Biochemist: The target is the serine/threonine-protein kinase RsbW from Hyoosella: MTAANRSEIHRDATVRVAVRADLEYLHVFRGVAELMSASAGFDYDATDDLRLAVDEIAATLIEISASDSDVLCEFRENGSGLHVTMTADYAVAPLPNPNNFRWHIVKTLTDELSWDEDLDPAQRDGADGVRPKTVVRIVKRKAPSPRGRS

The starting antibody Fv is: VH: QVQLQQSGPRLVRPSQTLSLTCAISGDSVTSDLVEWSWIRQSPSRGLEWLGRTYYYSKWFDDYAVSVKSRITVNPDTSRNQFTLQLNSVTPEDTALYYCARVEYELNSPGFFAEYWGQGTLVTVSS VL: QSALTQPASVSGSPGQSITISCTGTSSDIGDYDSVSWYQQHPDKAPKVLLYEVSKRASGVSSRFSGSKSGNTASLTISGLQAEDQADYHCSSRDEQRYLVFGGGTKLTVL

Predicted starting complex, target first:
Amino acid sequence: MTAANRSEIHRDATVRVAVRADLEYLHVFRGVAELMSASAGFDYDATDDLRLAVDEIAATLIEISASDSDVLCEFRENGSGLHVTMTADYAVAPLPNPNNFRWHIVKTLTDELSWDEDLDPAQRDGADGVRPKTVVRIVKRKAPSPRGRS
Amino acid sequence: QVQLQQSGPRLVRPSQTLSLTCAISGDSVTSDLVEWSWIRQSPSRGLEWLGRTYYYSKWFDDYAVSVKSRITVNPDTSRNQFTLQLNSVTPEDTALYYCARVEYELNSPGFFAEYWGQGTLVTVSS
Amino acid sequence: QSALTQPASVSGSPGQSITISCTGTSSDIGDYDSVSWYQQHPDKAPKVLLYEVSKRASGVSSRFSGSKSGNTASLTISGLQAEDQADYHCSSRDEQRYLVFGGGTKLTVL
């Protein structure tokens, strides 16, 4: 092996995991979140924060999903941190009130939280090929400090 | 039946630390979907929330901006209690202090404090 | 300075209905349904009456009802009784879910 044959190449890592919308599979997302956090170089406390945030989002999405649908989680690391996008493939209920305890925990443990509910509630349910989706996004930035470094 | 029993001194000198304890019976300080708060009451300010501690996979605490630099709320699982420490007190900290169990639901914004301690009137004077 | 504004006092005669207001902002009352109401008799700890705007706590009479319009929540006491003479406090959560209280309202039953 020779360090002289190339300089370090930065690459965004993308991992996609999909499971049936069932609380039985919640631990899969938790486990992948731990692995992605460690791979991105987050410390133990930040990894624990991310794991809990992903757990709460996944549980929420499963609870609003049709039982025969999937929940997808995409992990993407880049220079700013770890970006997690979770999608309920077929949402049959709206997201709970954003001032609930669950969203409070996610907001506390992450640096950014956003969501989109894909379809207008006025759309007819049962339409062929129309499945309302709900997407939740979080970002965990690498350890910020007063001068940008811990 | 849940009961909250307060203890602590009723007279504290300015610049010292006010310490109060709230002992819990009929529930656990680690119970789900509850937070353990300190609230004080004075004629000039009414009811004023000071801070909380709660357990959800790990311990969280939050403090009112007005006291954040001086306050600590600590759980004690071995004694099933939680405490208030308020540093550098002044006469403006004279108040009736309550501990309270605030209950909420996972997916809704509602909350209520059904169980309160008996109250401790703390006077800060020299 | 209270985060939520209540009238300092209200009064009514037995049998009447009275309403106590609690005004905040979009971030503590308007956008969320986190308002709760407490009754406090002299020398007693507060007792919860309502939570989540209009839900009655266990054992609370249906004479107590709650509502919200915009940034103002209201507690209505119908069929006023002498025992209703007390202080009434509204409470809510701010956007960080910290508890906030109104200044309190003294209800006098004439």

Every structure and binding effect we discuss is predicted by computation, not measured.

With each chain numbered sequentially, what happens with VH F60I and E105Y plus VL S34N?

Structural biologist: Computed binding goes down sharply. VH Phe60 originally rests against target Ile105, Thr108 and Leu109, while the other two residues only graze the target. The variant cannot be placed reliably, perhaps because isoleucine covers that largely hydrophobic patch less well.

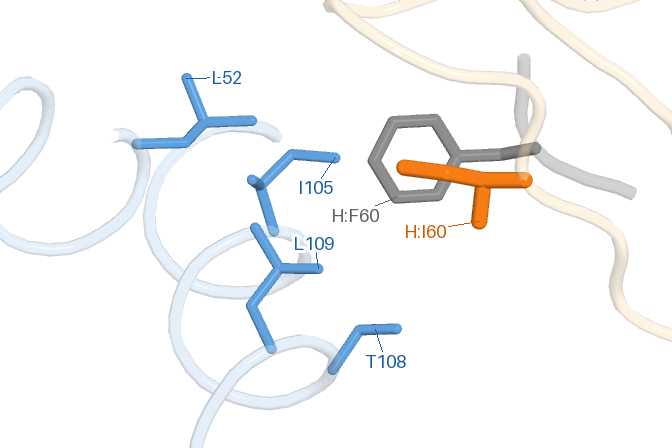
VH F60I is shown with the old side chain in gray, the new in orange, and target Leu52, Ile105, Thr108 and Leu109 in blue. Each close-up shows one of several predicted models, with close polar atoms joined by dashes; the text counts only contacts that most of the models share.

Biochemist: What about VH Y54K and N107S with VL Y32V?

Structural biologist: This variant scores far below the parent sequence. There, VH Tyr54 meets target Phe101 and His104, VH Asn107 meets target Pro96, and VL Tyr32 meets target Asn99. With all three replaced, no dependable complex emerges, and their effects cannot be separated.

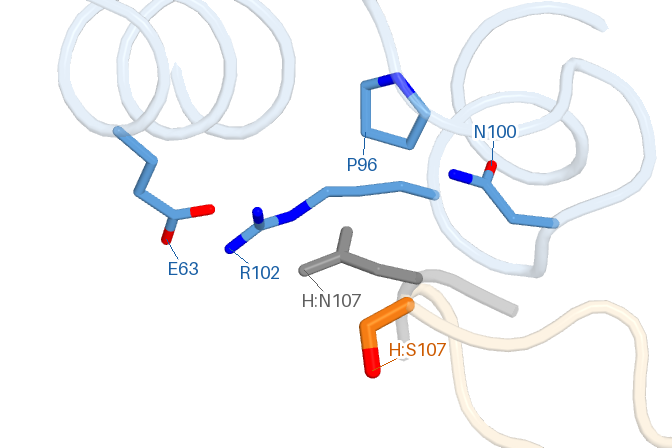
VH N107S is overlaid on the parent's pose near target Glu63, Pro96, Asn100 and Arg102.

Biochemist: And VH Y56K, Y104V and N107S?

Structural biologist: It is predicted to bind much more weakly, with an uncertain pose. VH Tyr56 normally hydrogen-bonds to target Glu56 and lies against target Phe101 and Ile105. Lysine could pair with the glutamate, but probably cannot replace the ring's packing.

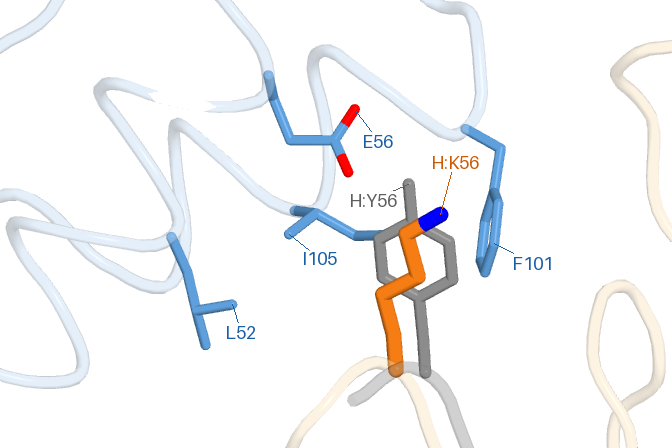
VH Y56K appears with target Leu52, Glu56, Phe101 and Ile105.

Biochemist: How do VH L106N and N107H fare with VL D94T?

Structural biologist: They make a far poorer predicted binder. VH Leu106 packs against target Phe101 and Arg102, whereas asparagine only brushes the arginine. The same loop, CDR-H3, also loses target Pro96 and Asn97, suggesting a wider loosening.

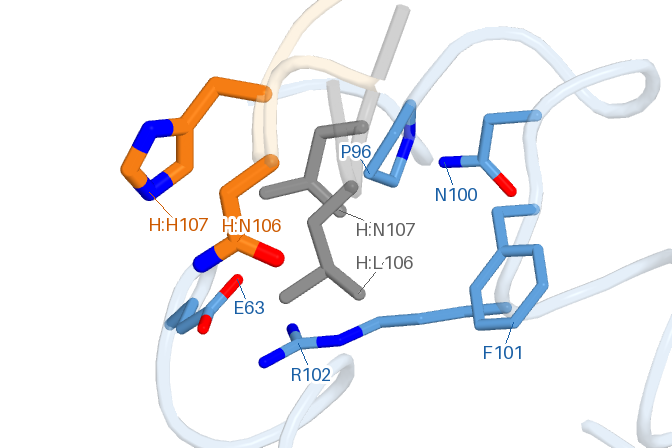
VH N107H and L106N are drawn beside target Pro96, Phe101 and Arg102.

Biochemist: What follows from VH S57L and S108T with VL Y32H?

Structural biologist: Computed binding drops steeply. VH Leu57 still reaches target Leu52, but VL His32 lacks the tyrosine's contact with target Asn99, and CDR-H3 again releases target Pro96 and Asn97. Extra CDR-H2 packing apparently cannot compensate for losing this target loop.

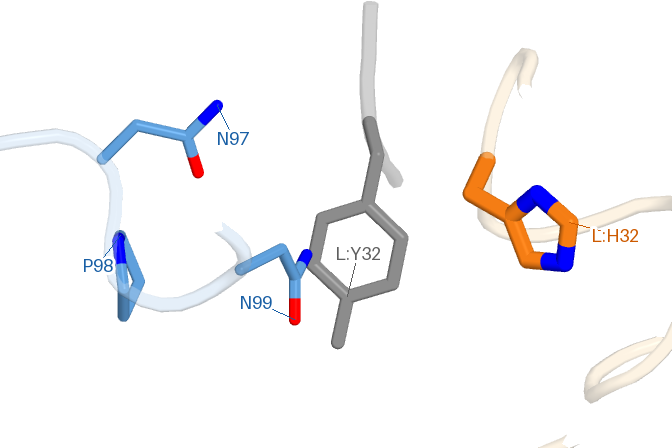
VL Y32H is shown near target Asn97, Pro98 and Asn99.

Biochemist: How about VH Y54R, Y56F and Y104P?

Structural biologist: The variant scores far below the parent sequence and has no reliable pose. All three tyrosines originally touch target Phe101, so disrupting its aromatic surroundings is a plausible cause. VH Phe56 also lacks a hydroxyl to offer target Glu56.

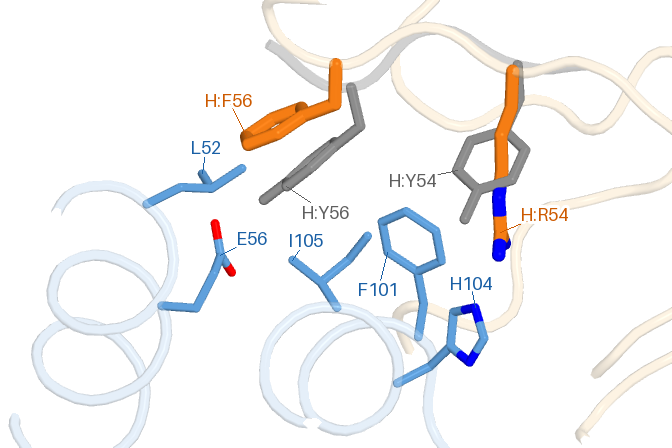
VH Y56F and Y54R are superimposed on the parent's pose beside target Glu56, Phe101 and His104.

Biochemist: And VH T30S and Y54L with VL D94N?

Structural biologist: That is a poorer predicted binder. VH Leu54 loses the tyrosine's packing on target Phe101 and hydrogen bond to target His104. VH position 30 makes no lasting contact and VL Asp94 is peripheral, so the missing ring is the likeliest explanation.

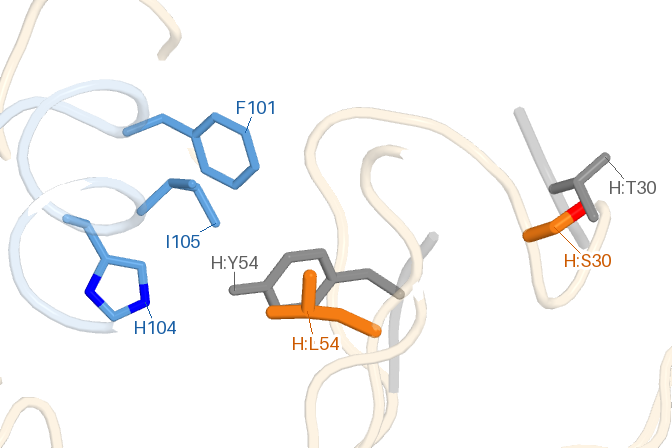
VH Y54L and T30S appear with target Phe101, His104 and Ile105.

Biochemist: What does VH L106Y do alongside VL S34R?

Structural biologist: Computed binding goes far down. The new side chains hydrogen-bond to target Arg102 and Asn99, respectively, but VH position 106 and VL Arg97 both lose target Phe101. The polar gains may not repay that lost packing.

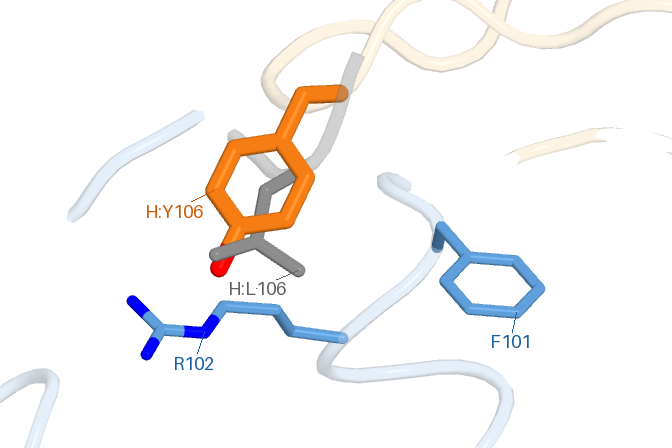
VH L106Y is drawn with target Phe101 and Arg102.

Biochemist: What about VH Y56N with VL R93H?

Structural biologist: It is predicted to bind far more weakly, and its placement is unresolved. VL Arg93 only skims target Asn99, so suspicion falls on removing VH Tyr56, whose reach across target Glu56, Phe101 and Ile105 asparagine is unlikely to match.

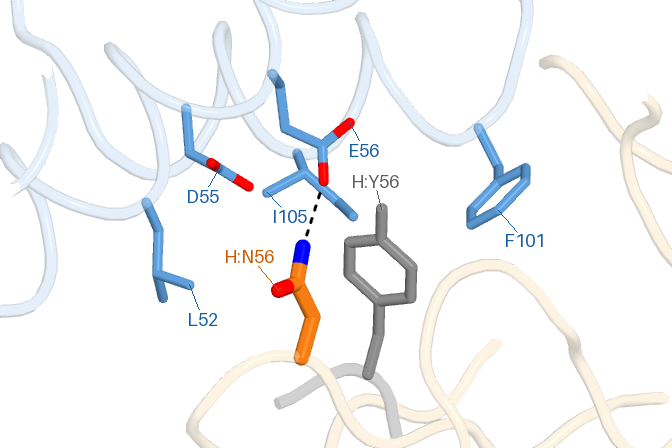
VH Y56N is shown among target Glu56, Phe101 and Ile105.

Biochemist: And VH Y104T with N107T?

Structural biologist: This variant scores above the parent sequence and replaces it. VH Thr104 retains contact with target Phe101, which VH Leu33 now reaches too. VH Thr107 keeps target Pro96 and adds a backbone hydrogen bond with target Asn100. The smaller residue at VH 104 may allow a closer fit, though either substitution could be responsible.

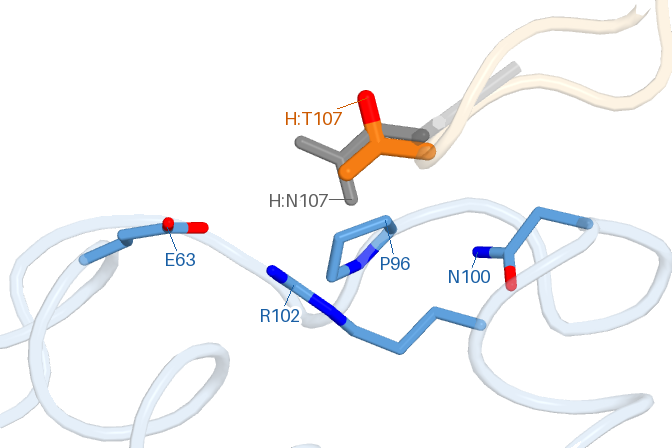
VH N107T appears beside target Glu63, Pro96, Asn100 and Arg102.

Biochemist: From that parent, what do VH K58R and L106V do?

Structural biologist: They give a much poorer predicted binder. VH Arg58 preserves the salt bridge to target Asp49, but VH Val106 loses leucine's packing and backbone hydrogen bond with target Arg102. Neighboring CDR-H3 contacts disappear too, suggesting that the shorter, beta-branched valine unsettles the loop.

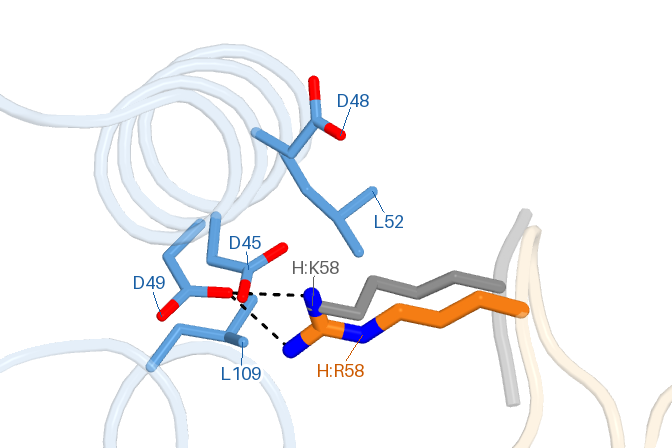
VH K58R is drawn near target Asp45, Asp48, Asp49 and Leu52.

Biochemist: How do VH R52H and F60W fare with VL R97V?

Structural biologist: Computed binding falls a long way. VH Trp60 keeps target Ile105 and Leu109 but loses Leu52 and Thr108, so a bigger ring covers less. VL Val97 keeps target His104 but lacks arginine's reach to Asn100 and Phe101. Either loss could matter.

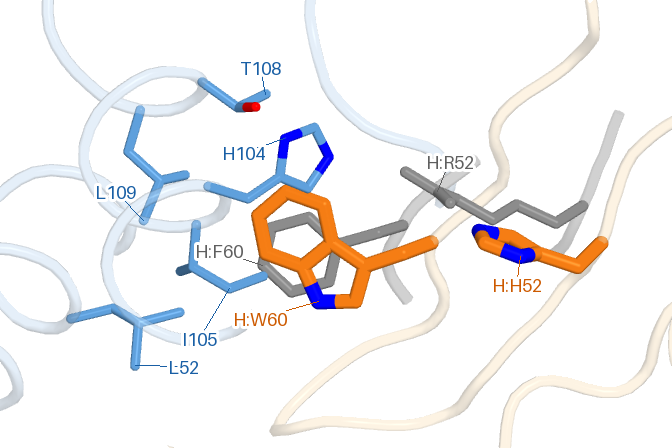
VH F60W and R52H are shown with target His104, Ile105, Thr108 and Leu109.

Biochemist: What about VH Y56D and L106F with VL D94E?

Structural biologist: It scores far below the parent sequence, with no trustworthy pose. Aspartate at VH 56 removes a ring and may repel target Glu56, the tyrosine's partner. VH Phe106 might also fit poorly where leucine meets target Arg102.

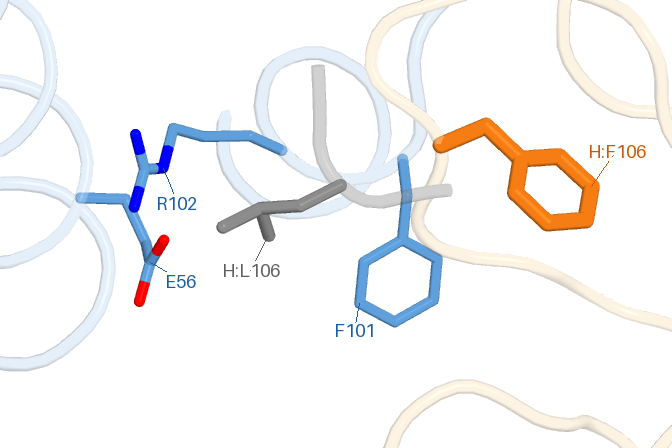
VH L106F is laid onto the parent's pose near target Glu56, Phe101 and Arg102.

Biochemist: And VH Y54F and T107N with VL Q96E?

Structural biologist: This variant is predicted to bind more tightly and becomes the parent sequence. VH Phe54 still packs against target Phe101 and Ile105 without the hydrogen bond to His104, so the hydroxyl seems dispensable. The restored VH Asn107 keeps target Pro96, VL Glu96 remains peripheral, and VL Arg97 regains a hydrogen bond to the backbone of target Asn99. No single substitution can take the credit.

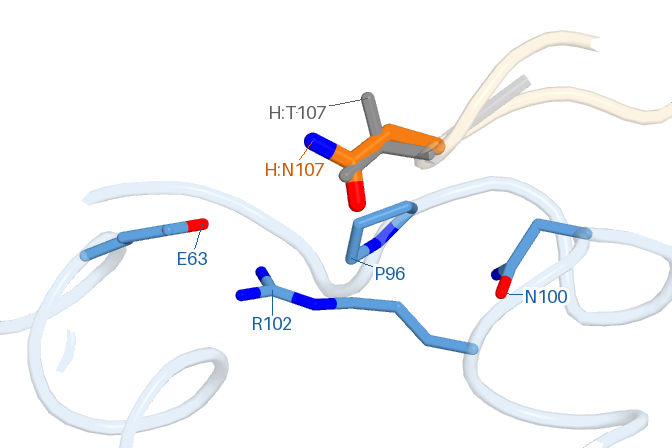
VH T107N appears with target Glu63, Pro96, Asn100 and Arg102.

Biochemist: What happens with VH F112P plus VL R93K and L99E?

Structural biologist: Computed binding goes up, and all three carry forward. Their own contacts do not explain it: VL position 93 just grazes target Asn99, and the others make no stable contact before or after. The effect may be indirect, since VH Asp62, Leu106 and Asn107 gain contacts with target His104, Phe101 and Glu63, respectively.

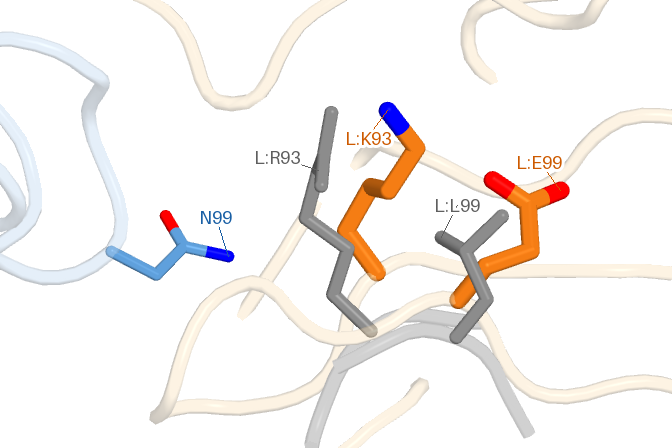
VL R93K and L99E are drawn with target Asn99.

Biochemist: How about VH T104S and L106G with VL Y32W?

Structural biologist: It is a far poorer predicted binder. VH Ser104 still touches target Phe101, but VH Gly106 offers only backbone hydrogen bonds where leucine also packs. VL Trp32 keeps target Asn99 while losing Asn97 and Pro98. Reduced packing and a floppier CDR-H3 could both contribute.

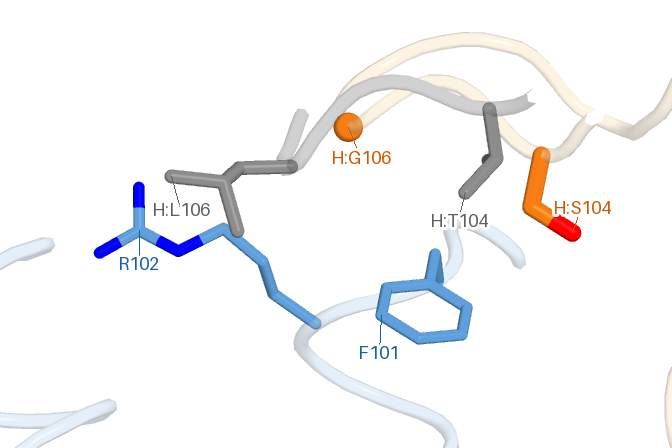
VH L106G and T104S are shown beside target Phe101 and Arg102.

Biochemist: And VH T104Y with VL K93R?

Structural biologist: This double reversion scores below the parent sequence. VL Arg93 gains a backbone hydrogen bond with target Asn99, and VH Tyr104 still meets target Phe101, but VH Leu33 no longer does. That fits the idea that threonine leaves room for a neighbor, without isolating it.

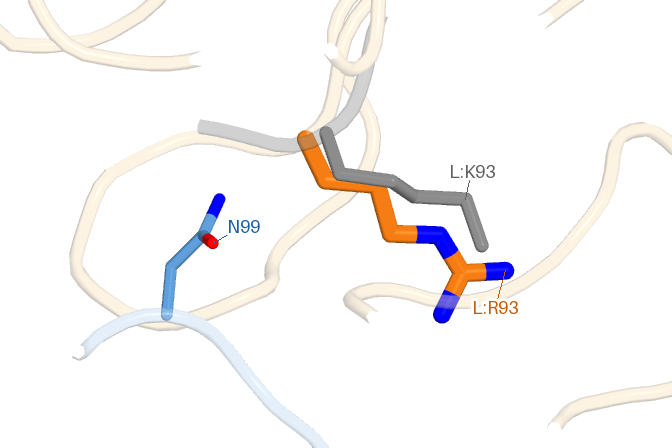
VL K93R appears near target Asn99.

Biochemist: Which design comes out best overall?

Structural biologist: The one carrying VH Y54F, Y104T and F112P with VL R93K, Q96E and L99E. It scores far above the start, and its interface is confidently modelled: VH: QVQLQQSGPRLVRPSQTLSLTCAISGDSVTSDLVEWSWIRQSPSRGLEWLGRTFYYSKWFDDYAVSVKSRITVNPDTSRNQFTLQLNSVTPEDTALYYCARVETELNSPGFPAEYWGQGTLVTVSS VL: QSALTQPASVSGSPGQSITISCTGTSSDIGDYDSVSWYQQHPDKAPKVLLYEVSKRASGVSSRFSGSKSGNTASLTISGLQAEDQADYHCSSKDEERYEVFGGGTKLTVL

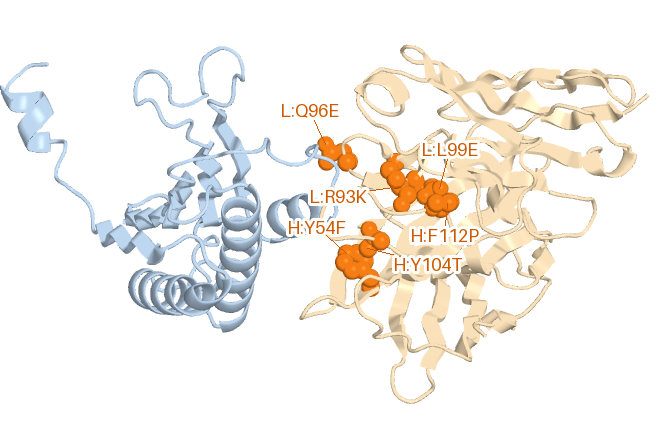
The whole complex shows the target in pale blue and the binder in pale orange, with orange spheres marking side chains that differ from the start.

Biochemist: What does this target want from a binder?

Structural biologist: The predictions favor aromatic and hydrophobic cover around target Phe101 and Ile105. In VH, that means phenylalanine at 54, tyrosine at 56 to also hydrogen-bond with target Glu56, and phenylalanine at 60 to extend across target Leu52, Thr108 and Leu109. In CDR-H3, they favor a compact Thr104 and Leu106 against target Phe101, with the leucine also holding target Arg102.

Around that core, VH Lys58 pairs with target Asp49, VH Asn107 hydrogen-bonds to target Glu63 and Arg102, VL Tyr32 covers target Asn97 through Asn99, and the long VL Arg97 reaches target Phe101 and His104.

Because the substitutions come in groups, these preferences are inferences. They argue against replacing VH Tyr56 or Leu106, removing the ring at VH 54, resizing VH Phe60 or VL Tyr32, and trading packing on target Phe101 for extra hydrogen bonds.